Designing a minibinder against a Streptomyces STAS domain

The target, a STAS domain-containing protein from Streptomyces, presents a site where helical leucines and isoleucine lie among small polar residues and many arginines. A binder has to cover the greasy parts while accommodating long, positively charged side chains nearby. All structures and effects described here come from a structure prediction model, and real binding may differ.

Target sequence: MSPLPANPPPASSPAAAGGPRIRVEAEPTASGTVLRLGGEIDTDTAGQLEAALARLLPDGDGGTRLPVLLDLSGVSFCDSTGLNVLLRARLRARRRHVLLSITAVSEQVARLLDITRTDTLFGLPSPRGPRGDGRRRHGA

Starting binder: SLKEKLKEIKKRFKNVEDEEDFDELIEEFLEVRLEFIEEGEDDGEYFSKIINVIFKVYDRLKKKKA

Predicted structure:
């Protein structure tokens, strides 16, 4: 008597009000956690990115000891608010002795990181070549 | 103060004439911004204005090279 109900829910999902303008997907791997991002990172969405990074890189104990790898190839726009979130996440990762790096970027994000010279902070190759002059050696 | 350092840096960007001076000033700007973040302060509108100046100067220097 009585099989389970076979009536599936409707196939279409109504969009949530406002819908997410940013997508954040975490994929654990043997080499670390890949955090895949898509959409636009600005004042309205940066909090969602910061929350995802804080879950992986909390203040205090816990979180991951393996690298966190950011795939930003799906990010069509990133402003200074988004850059600030990334810089804060880098600071948290350093405090935890965990590598945080960016593995892929869109053209718009690549331009932002290149012009602001933040690409090497996240493990990206510098398009200007290695810094072999004496500027980072010492002040005087 | 950090805010005074940022104001000075912004004015120096407007007077940058070559790529080496630009690169040096960018590193100085980055150090100051990282210090702001470490102190828990975020003046995002002001940083956006400086970034806009940076883009304009970068484009000017690229035209001068061409």
């Amino acid at each position: 008597m009585s099989p389970l109900p076979a009536n599936p829910p409707p196939a279409s999902s109504p969009a949530a009000a406002g819908g997410p303008r940013i997508r954040v997907e975490a994929e654990p791997t043997a080499s670390g956690t890949v955090l895949r991002l898509g959409g636009e990172i600005d004042t309205d969405t940066a909090g969602q990115l910061e929350a995802a990074l804080a879950r992986l890189l909390p203040d205090g104990d816990g979180g991951t000891r393996l690298p966190v790898l950011l795939d930003l190839s799906g990010v069509s726009f990133c402003d200074s608010t988004g850059l600030n979130v990334l810089l804060r996440a880098r600071l948290r990762a350093r405090r935890r002795h965990v590598l945080l790096s960016i593995t892929a970027v869109s053209e718009q994000v690549a331009r932002l990181l290149d012009i602001t010279r933040t690409d090497t902070l996240f493990g990206l190759p510098s398009p200007r070549g290695p810094r072999g002059d004496g500027r980072r050696r010492h002040g005087a | 103060s950090l805010k005074e350092k940022l104001k000075e840096i912004k004015k120096r960007f407007k007077n940058v004439e070559d790529e080496e001076d630009f690169d040096e000033l960018i590193e100085e700007f980055l150090e100051v911004r990282l210090e702001f973040i470490e102190e828990g302060e975020d003046d995002g509108e002001y940083f956006s204005k400086i970034i806009n100046v940076i883009f304009k100067v970068y484009d000017r220097l690229k035209k001068k090279k061409a």

The binder faces the site with its second and third helices and the loop between them. Each step alters the best design so far, called the parent.

Step 1. The predicted effect of F36M, I37L and S48Y on binding is a large improvement over the starting design. In helix 3, Y48 rests against target S80, where serine made a hydrogen bond, and neighbouring F47 now packs on target S80 and L83. In helix 2, L37 covers target L87 and R88 as isoleucine did, while position 36 has no steady contact before or after. Binder D23 gains a salt bridge to target R128, and binder R33 leaves target L87. Broader aromatic coverage may explain the gain, but the credit cannot be divided. All three changes carry forward.

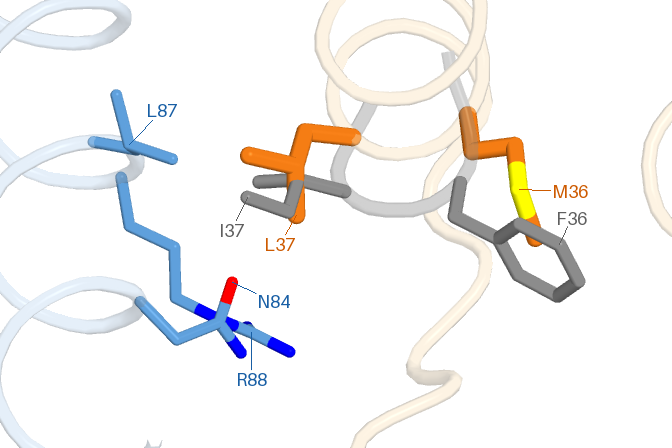
I37L and F36M with target N84, L87 and R88; in close-ups, old side chains are gray, new ones orange and target residues blue. Throughout, dashed lines are the polar contacts of just the one model drawn; a bond that most other predictions lack is treated as absent in the text.

Step 2. Swapped into the parent, E19P and D23N are expected to impair binding. Both remove acids from helix 2. E19 paired with target R128, whereas proline makes no steady contact. D23 bridged target R117 and R128, whereas asparagine only grazes R117. Binder Y48 picks up target T81, but losing these charge pairs together, or placing proline in a helix, may outweigh that. The parent stays.

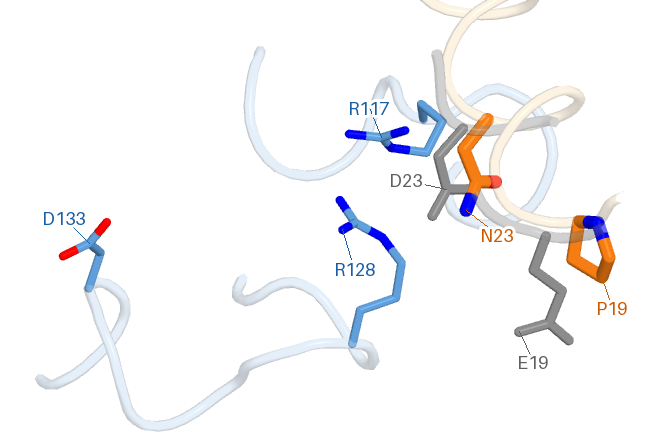
D23N and E19P with target R117, R128 and D133.

Step 3. Per the model, F22Y, L37E and F47H probably impair recognition of the target severely. No reliable bound arrangement emerges, so only the old contacts can guide us. Binder F22 brushed target I115 and R117, L37 lay on target L87 and R88, and F47 spanned target S80, L83, N84 and L87. Making both partners of L87 polar plausibly spoils a hydrophobic patch, though no single change is isolated. None is kept.

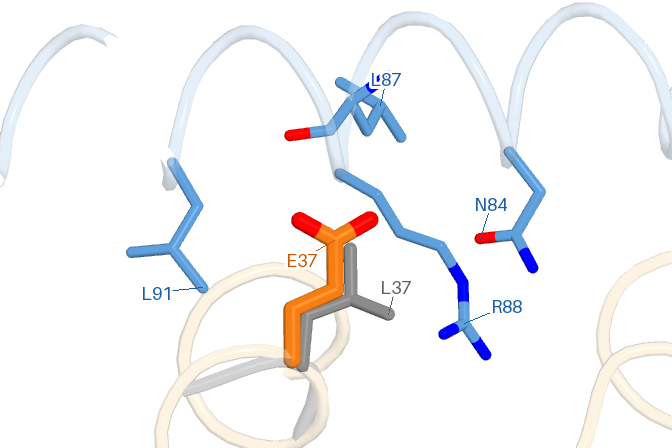
L37E, overlaid on the parent's pose, with target N84, L87, R88 and L91.

Step 4. Computationally, the binder carrying Y48I binds less favorably than the parent. Tyrosine packed against target S80, while isoleucine makes only glancing contact with S80 and T81. The shorter, branched side chain seems unable to cover this small, polar patch as the ring does. Y48 stays.

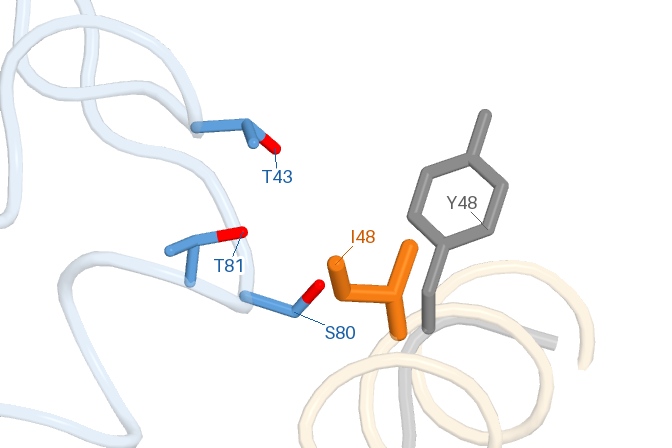
Y48I with target T43, S80 and T81.

Step 5. The predicted effect of Y58H, judged against the parent, is an improvement. Both rings pack on target I115 from helix 3. Histidine is smaller and more polar, which might suit a spot near the end of the interface, but the contacts do not explain the gain. H58 joins the parent.

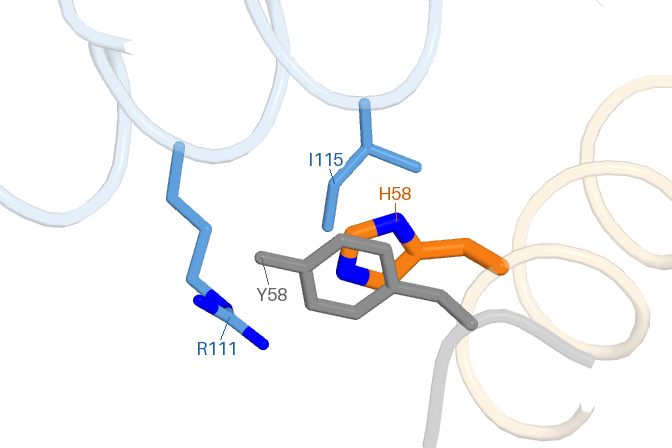
Y58H with target R111 and I115.

Step 6. Introduced together, D23N and N52D are expected to boost binding. Position 23 trades its salt bridge with target R117 for a hydrogen bond, and position 52 has no steady contact in either form. Elsewhere, binder L34 gains target L121 and Y48 gains target T81, while E38 loses a salt bridge to target R95. The pair preserves net charge, which may matter against so basic a site. D23N also appeared in step 2, so the loss there may owe more to E19P, although the parents differ. Both changes carry forward.

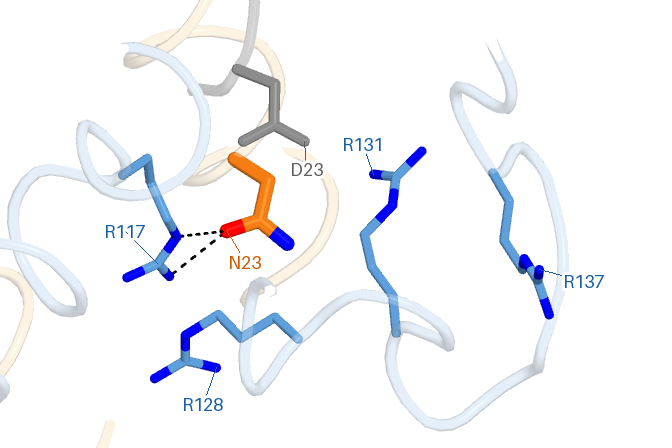
D23N with target R117, R128, R131 and R137.

Step 7. According to the model, F22E, R33S and H58A probably damage recognition badly. The variant cannot be placed on the target with confidence. In the parent, R33 hydrogen-bonds to target N84 and H58 packs on target I115, contacts that serine and alanine are probably too short to keep. F22 only skims target R117, but a charge there might disturb the binder's own packing. The parent stays.

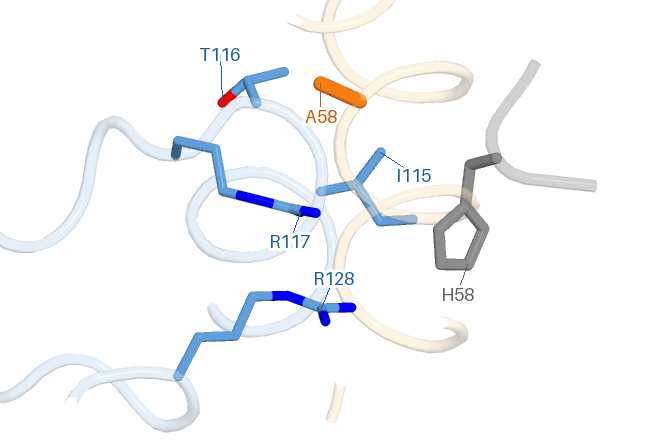
H58A, overlaid on the parent's pose, with target I115, T116, R117 and R128.

Step 8. In the computed complex, the binder carrying F29M and F55V compares very unfavorably with the parent. F55 packed on target L112 and I115, which valine scarcely reaches. Binder I54 also loses target I115, and L37 loses target R88. Position 29 has no steady target contact either way, so any effect there is probably indirect. Both changes are dropped.

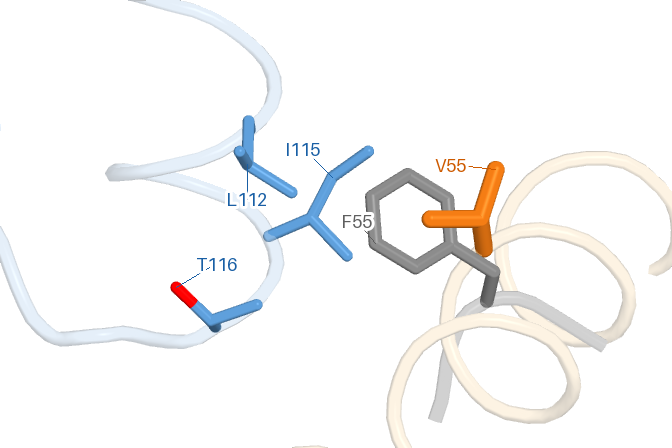
F55V with target L112, I115 and T116.

Step 9. For F22I with F55L, the modelled effect on binding is a large reduction. Leucine at 55 holds target I115 but loses L112, suggesting that a hydrophobic side chain also needs the ring's reach. Position 22 gives up its faint contact with target R117, and binder L37 again leaves target R88. Either change could contribute, and neither is kept.

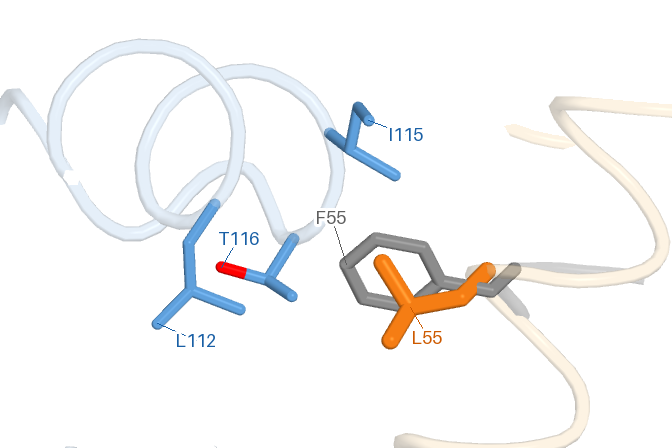
F55L with target L112, I115 and T116.

Step 10. Placed in the parent alone, F55V is predicted to weaken binding. Valine loses target L112 and only grazes I115. Binder E38 gains target L91, but L34 leaves target L121 and Y48 loses a hydrogen bond to target N84. This isolates a cost of shrinking position 55. The drop is smaller than in step 8, so F29M probably added harm there. F55 stays.

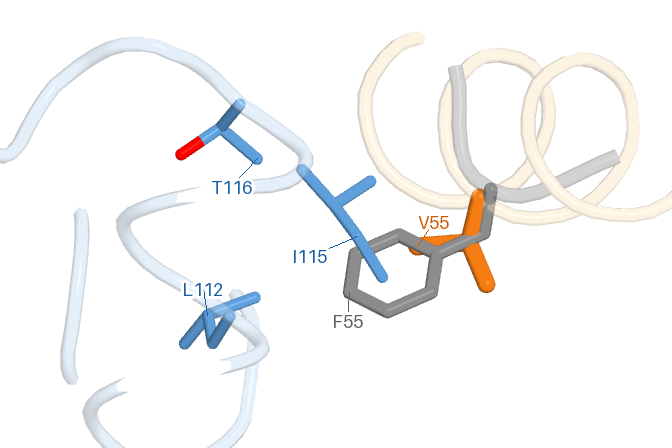
F55V with target L112, I115 and T116.

Step 11. Per the model, E19D, I26V and Y46L probably leave recognition about intact. Valine at 26 keeps isoleucine's packing on target R117 and adds T116. Position 19 loses only marginal contacts with target R117 and R128, position 46 has no steady contact before or after, and binder L37 slips off target R88. These changes preserve charge or broadly hydrophobic character, which may be why they are tolerated. With no clear gain, the parent stays.

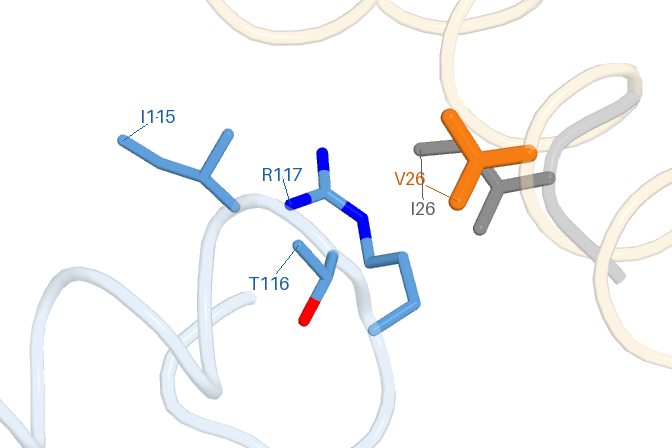
I26V with target I115, T116 and R117.

Step 12. Computationally, the binder carrying I26E, L34V and D42Q binds far less favorably than the parent. The model finds no trustworthy pose. In the parent, I26 rests on target R117, L34 on target L121, and loop residue D42 packs and forms a salt bridge with target R88. The variant charges the first, shortens the second and neutralizes the third, so any could be responsible. All are discarded.

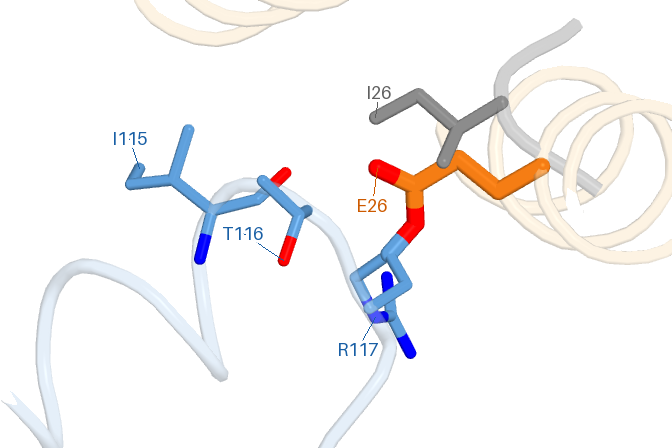
I26E with target I115, T116 and R117.

Step 13. The expected effect of V57A on binding is a large reduction. Neither residue makes steady contact with the target. Yet binder Y48 loses target T81 and its hydrogen bond to N84, and I51 loses target T116, while I26 gains target T116 and D42 bonds to target N84. Valine may brace helix 3 within the binder, an inference these shifts cannot confirm. V57 stays.

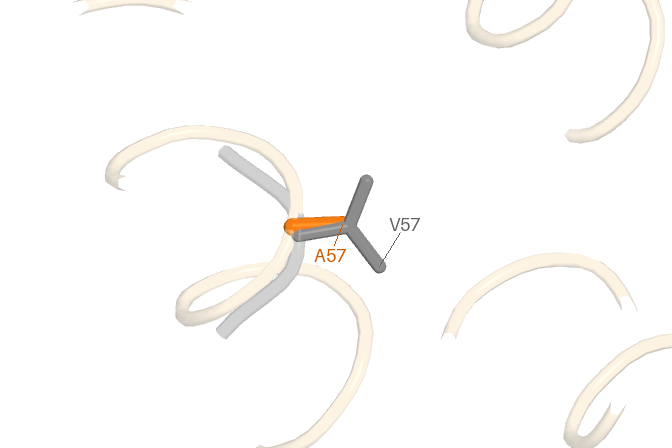
V57A, with no target residue close enough to be drawn.

Step 14. Swapped into the parent, F47M is predicted to impair binding sharply. No dependable complex results. F47 lies across target L83, N84 and L87, and methionine, though hydrophobic, is narrower and more flexible. Together with step 3, which included histidine here, this suggests a need for a broad, nonpolar ring. F47 stays.

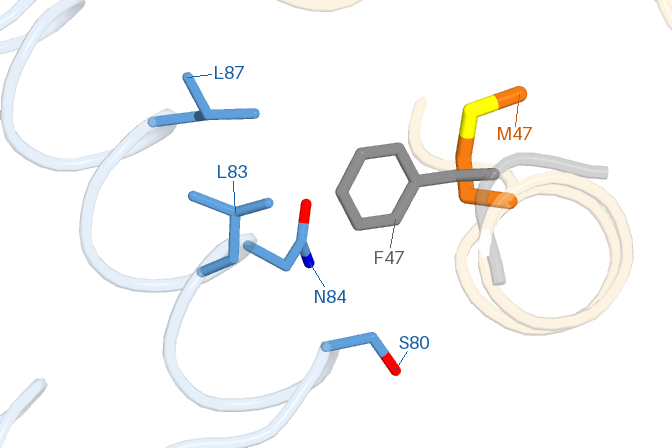
F47M, overlaid on the parent's pose, with target S80, L83, N84 and L87.

Step 15. By the model's estimate, F22I, N23T and E38I probably weaken recognition greatly. Threonine at 23 keeps the hydrogen bond to target R117 and adds packing. Isoleucine at 38 loses a backbone hydrogen bond with target R95 and only skims L91, R94 and R95. Position 22 loses its light touch on target R117, and binder L34 leaves target L121. Every variant replacing F22 has fared badly, hinting at a structural role, but it has never been changed alone. The parent stays.

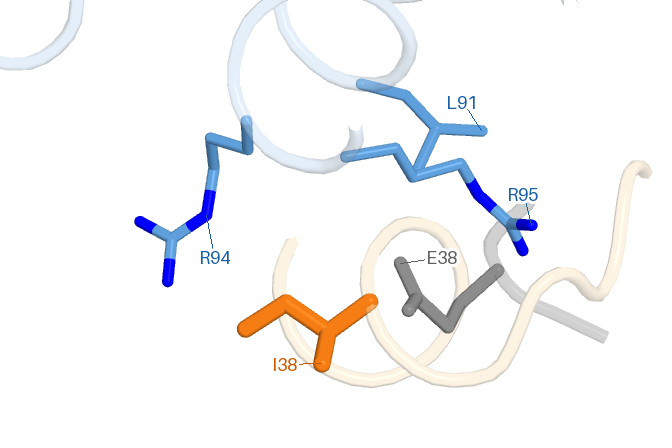
E38I with target L91, R94 and R95.

Step 16. In the calculation, the binder carrying only I26E binds much less favorably than the parent. Its position on the target is left uncertain. An acid beside target R117 might look attractive, but isoleucine packs against that residue, and valine did so too in step 11. The position therefore seems to need nonpolar contact, and this change alone could account for step 12. I26 stays.

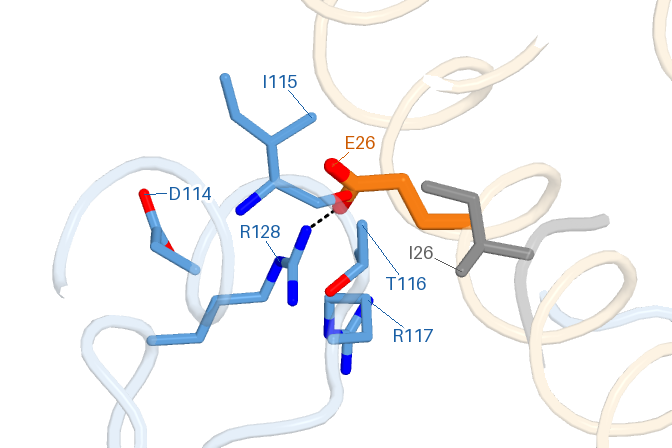
I26E with target D114, I115, T116, R117 and R128.

The best design comes from step 6 and carries D23N, F36M, I37L, S48Y, N52D and Y58H. Its modelled interface is confident, and it is predicted to bind far better than the starting design.

Final binder: SLKEKLKEIKKRFKNVEDEEDFNELIEEFLEVRLEMLEEGEDDGEYFYKIIDVIFKVHDRLKKKKA

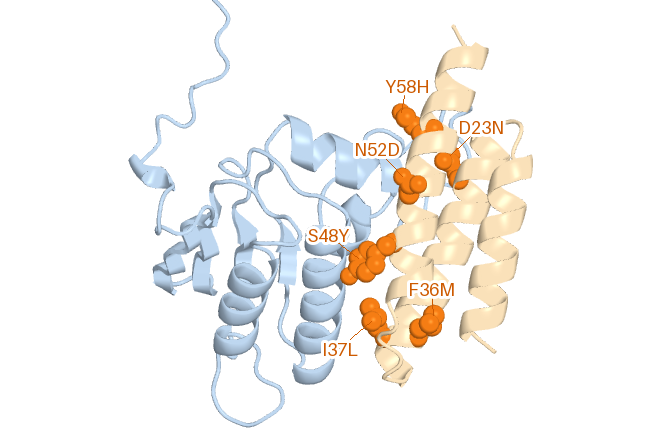
The final complex, with the target pale blue, the binder pale orange and side chains that differ from the start shown as orange spheres.

For this target, the predictions favor aromatic side chains along helix 3: phenylalanine at 47 over target L83, N84 and L87, tyrosine at 48 over target S80, T81 and N84, and phenylalanine at 55 over target L112 and I115. At 58, histidine is preferred to tyrosine against target I115. Helix 2 supplies aliphatic packing, with isoleucine or valine at 26 against target R117 and, in the best design, leucines at 30, 34 and 37 against target T118, L121 and L87 respectively. Polar contacts accompany this packing, from binder N23 to target R117, binder R33 to target N84 and binder D42 to target R88, though none is tested alone.

The predictions argue against replacing the rings at 47, 48 and 55 with slimmer side chains, putting an acid at 26 merely because an arginine is near, and trimming V57 despite its lack of target contact. With less certainty, they also favor leaving F22 and F29 in place.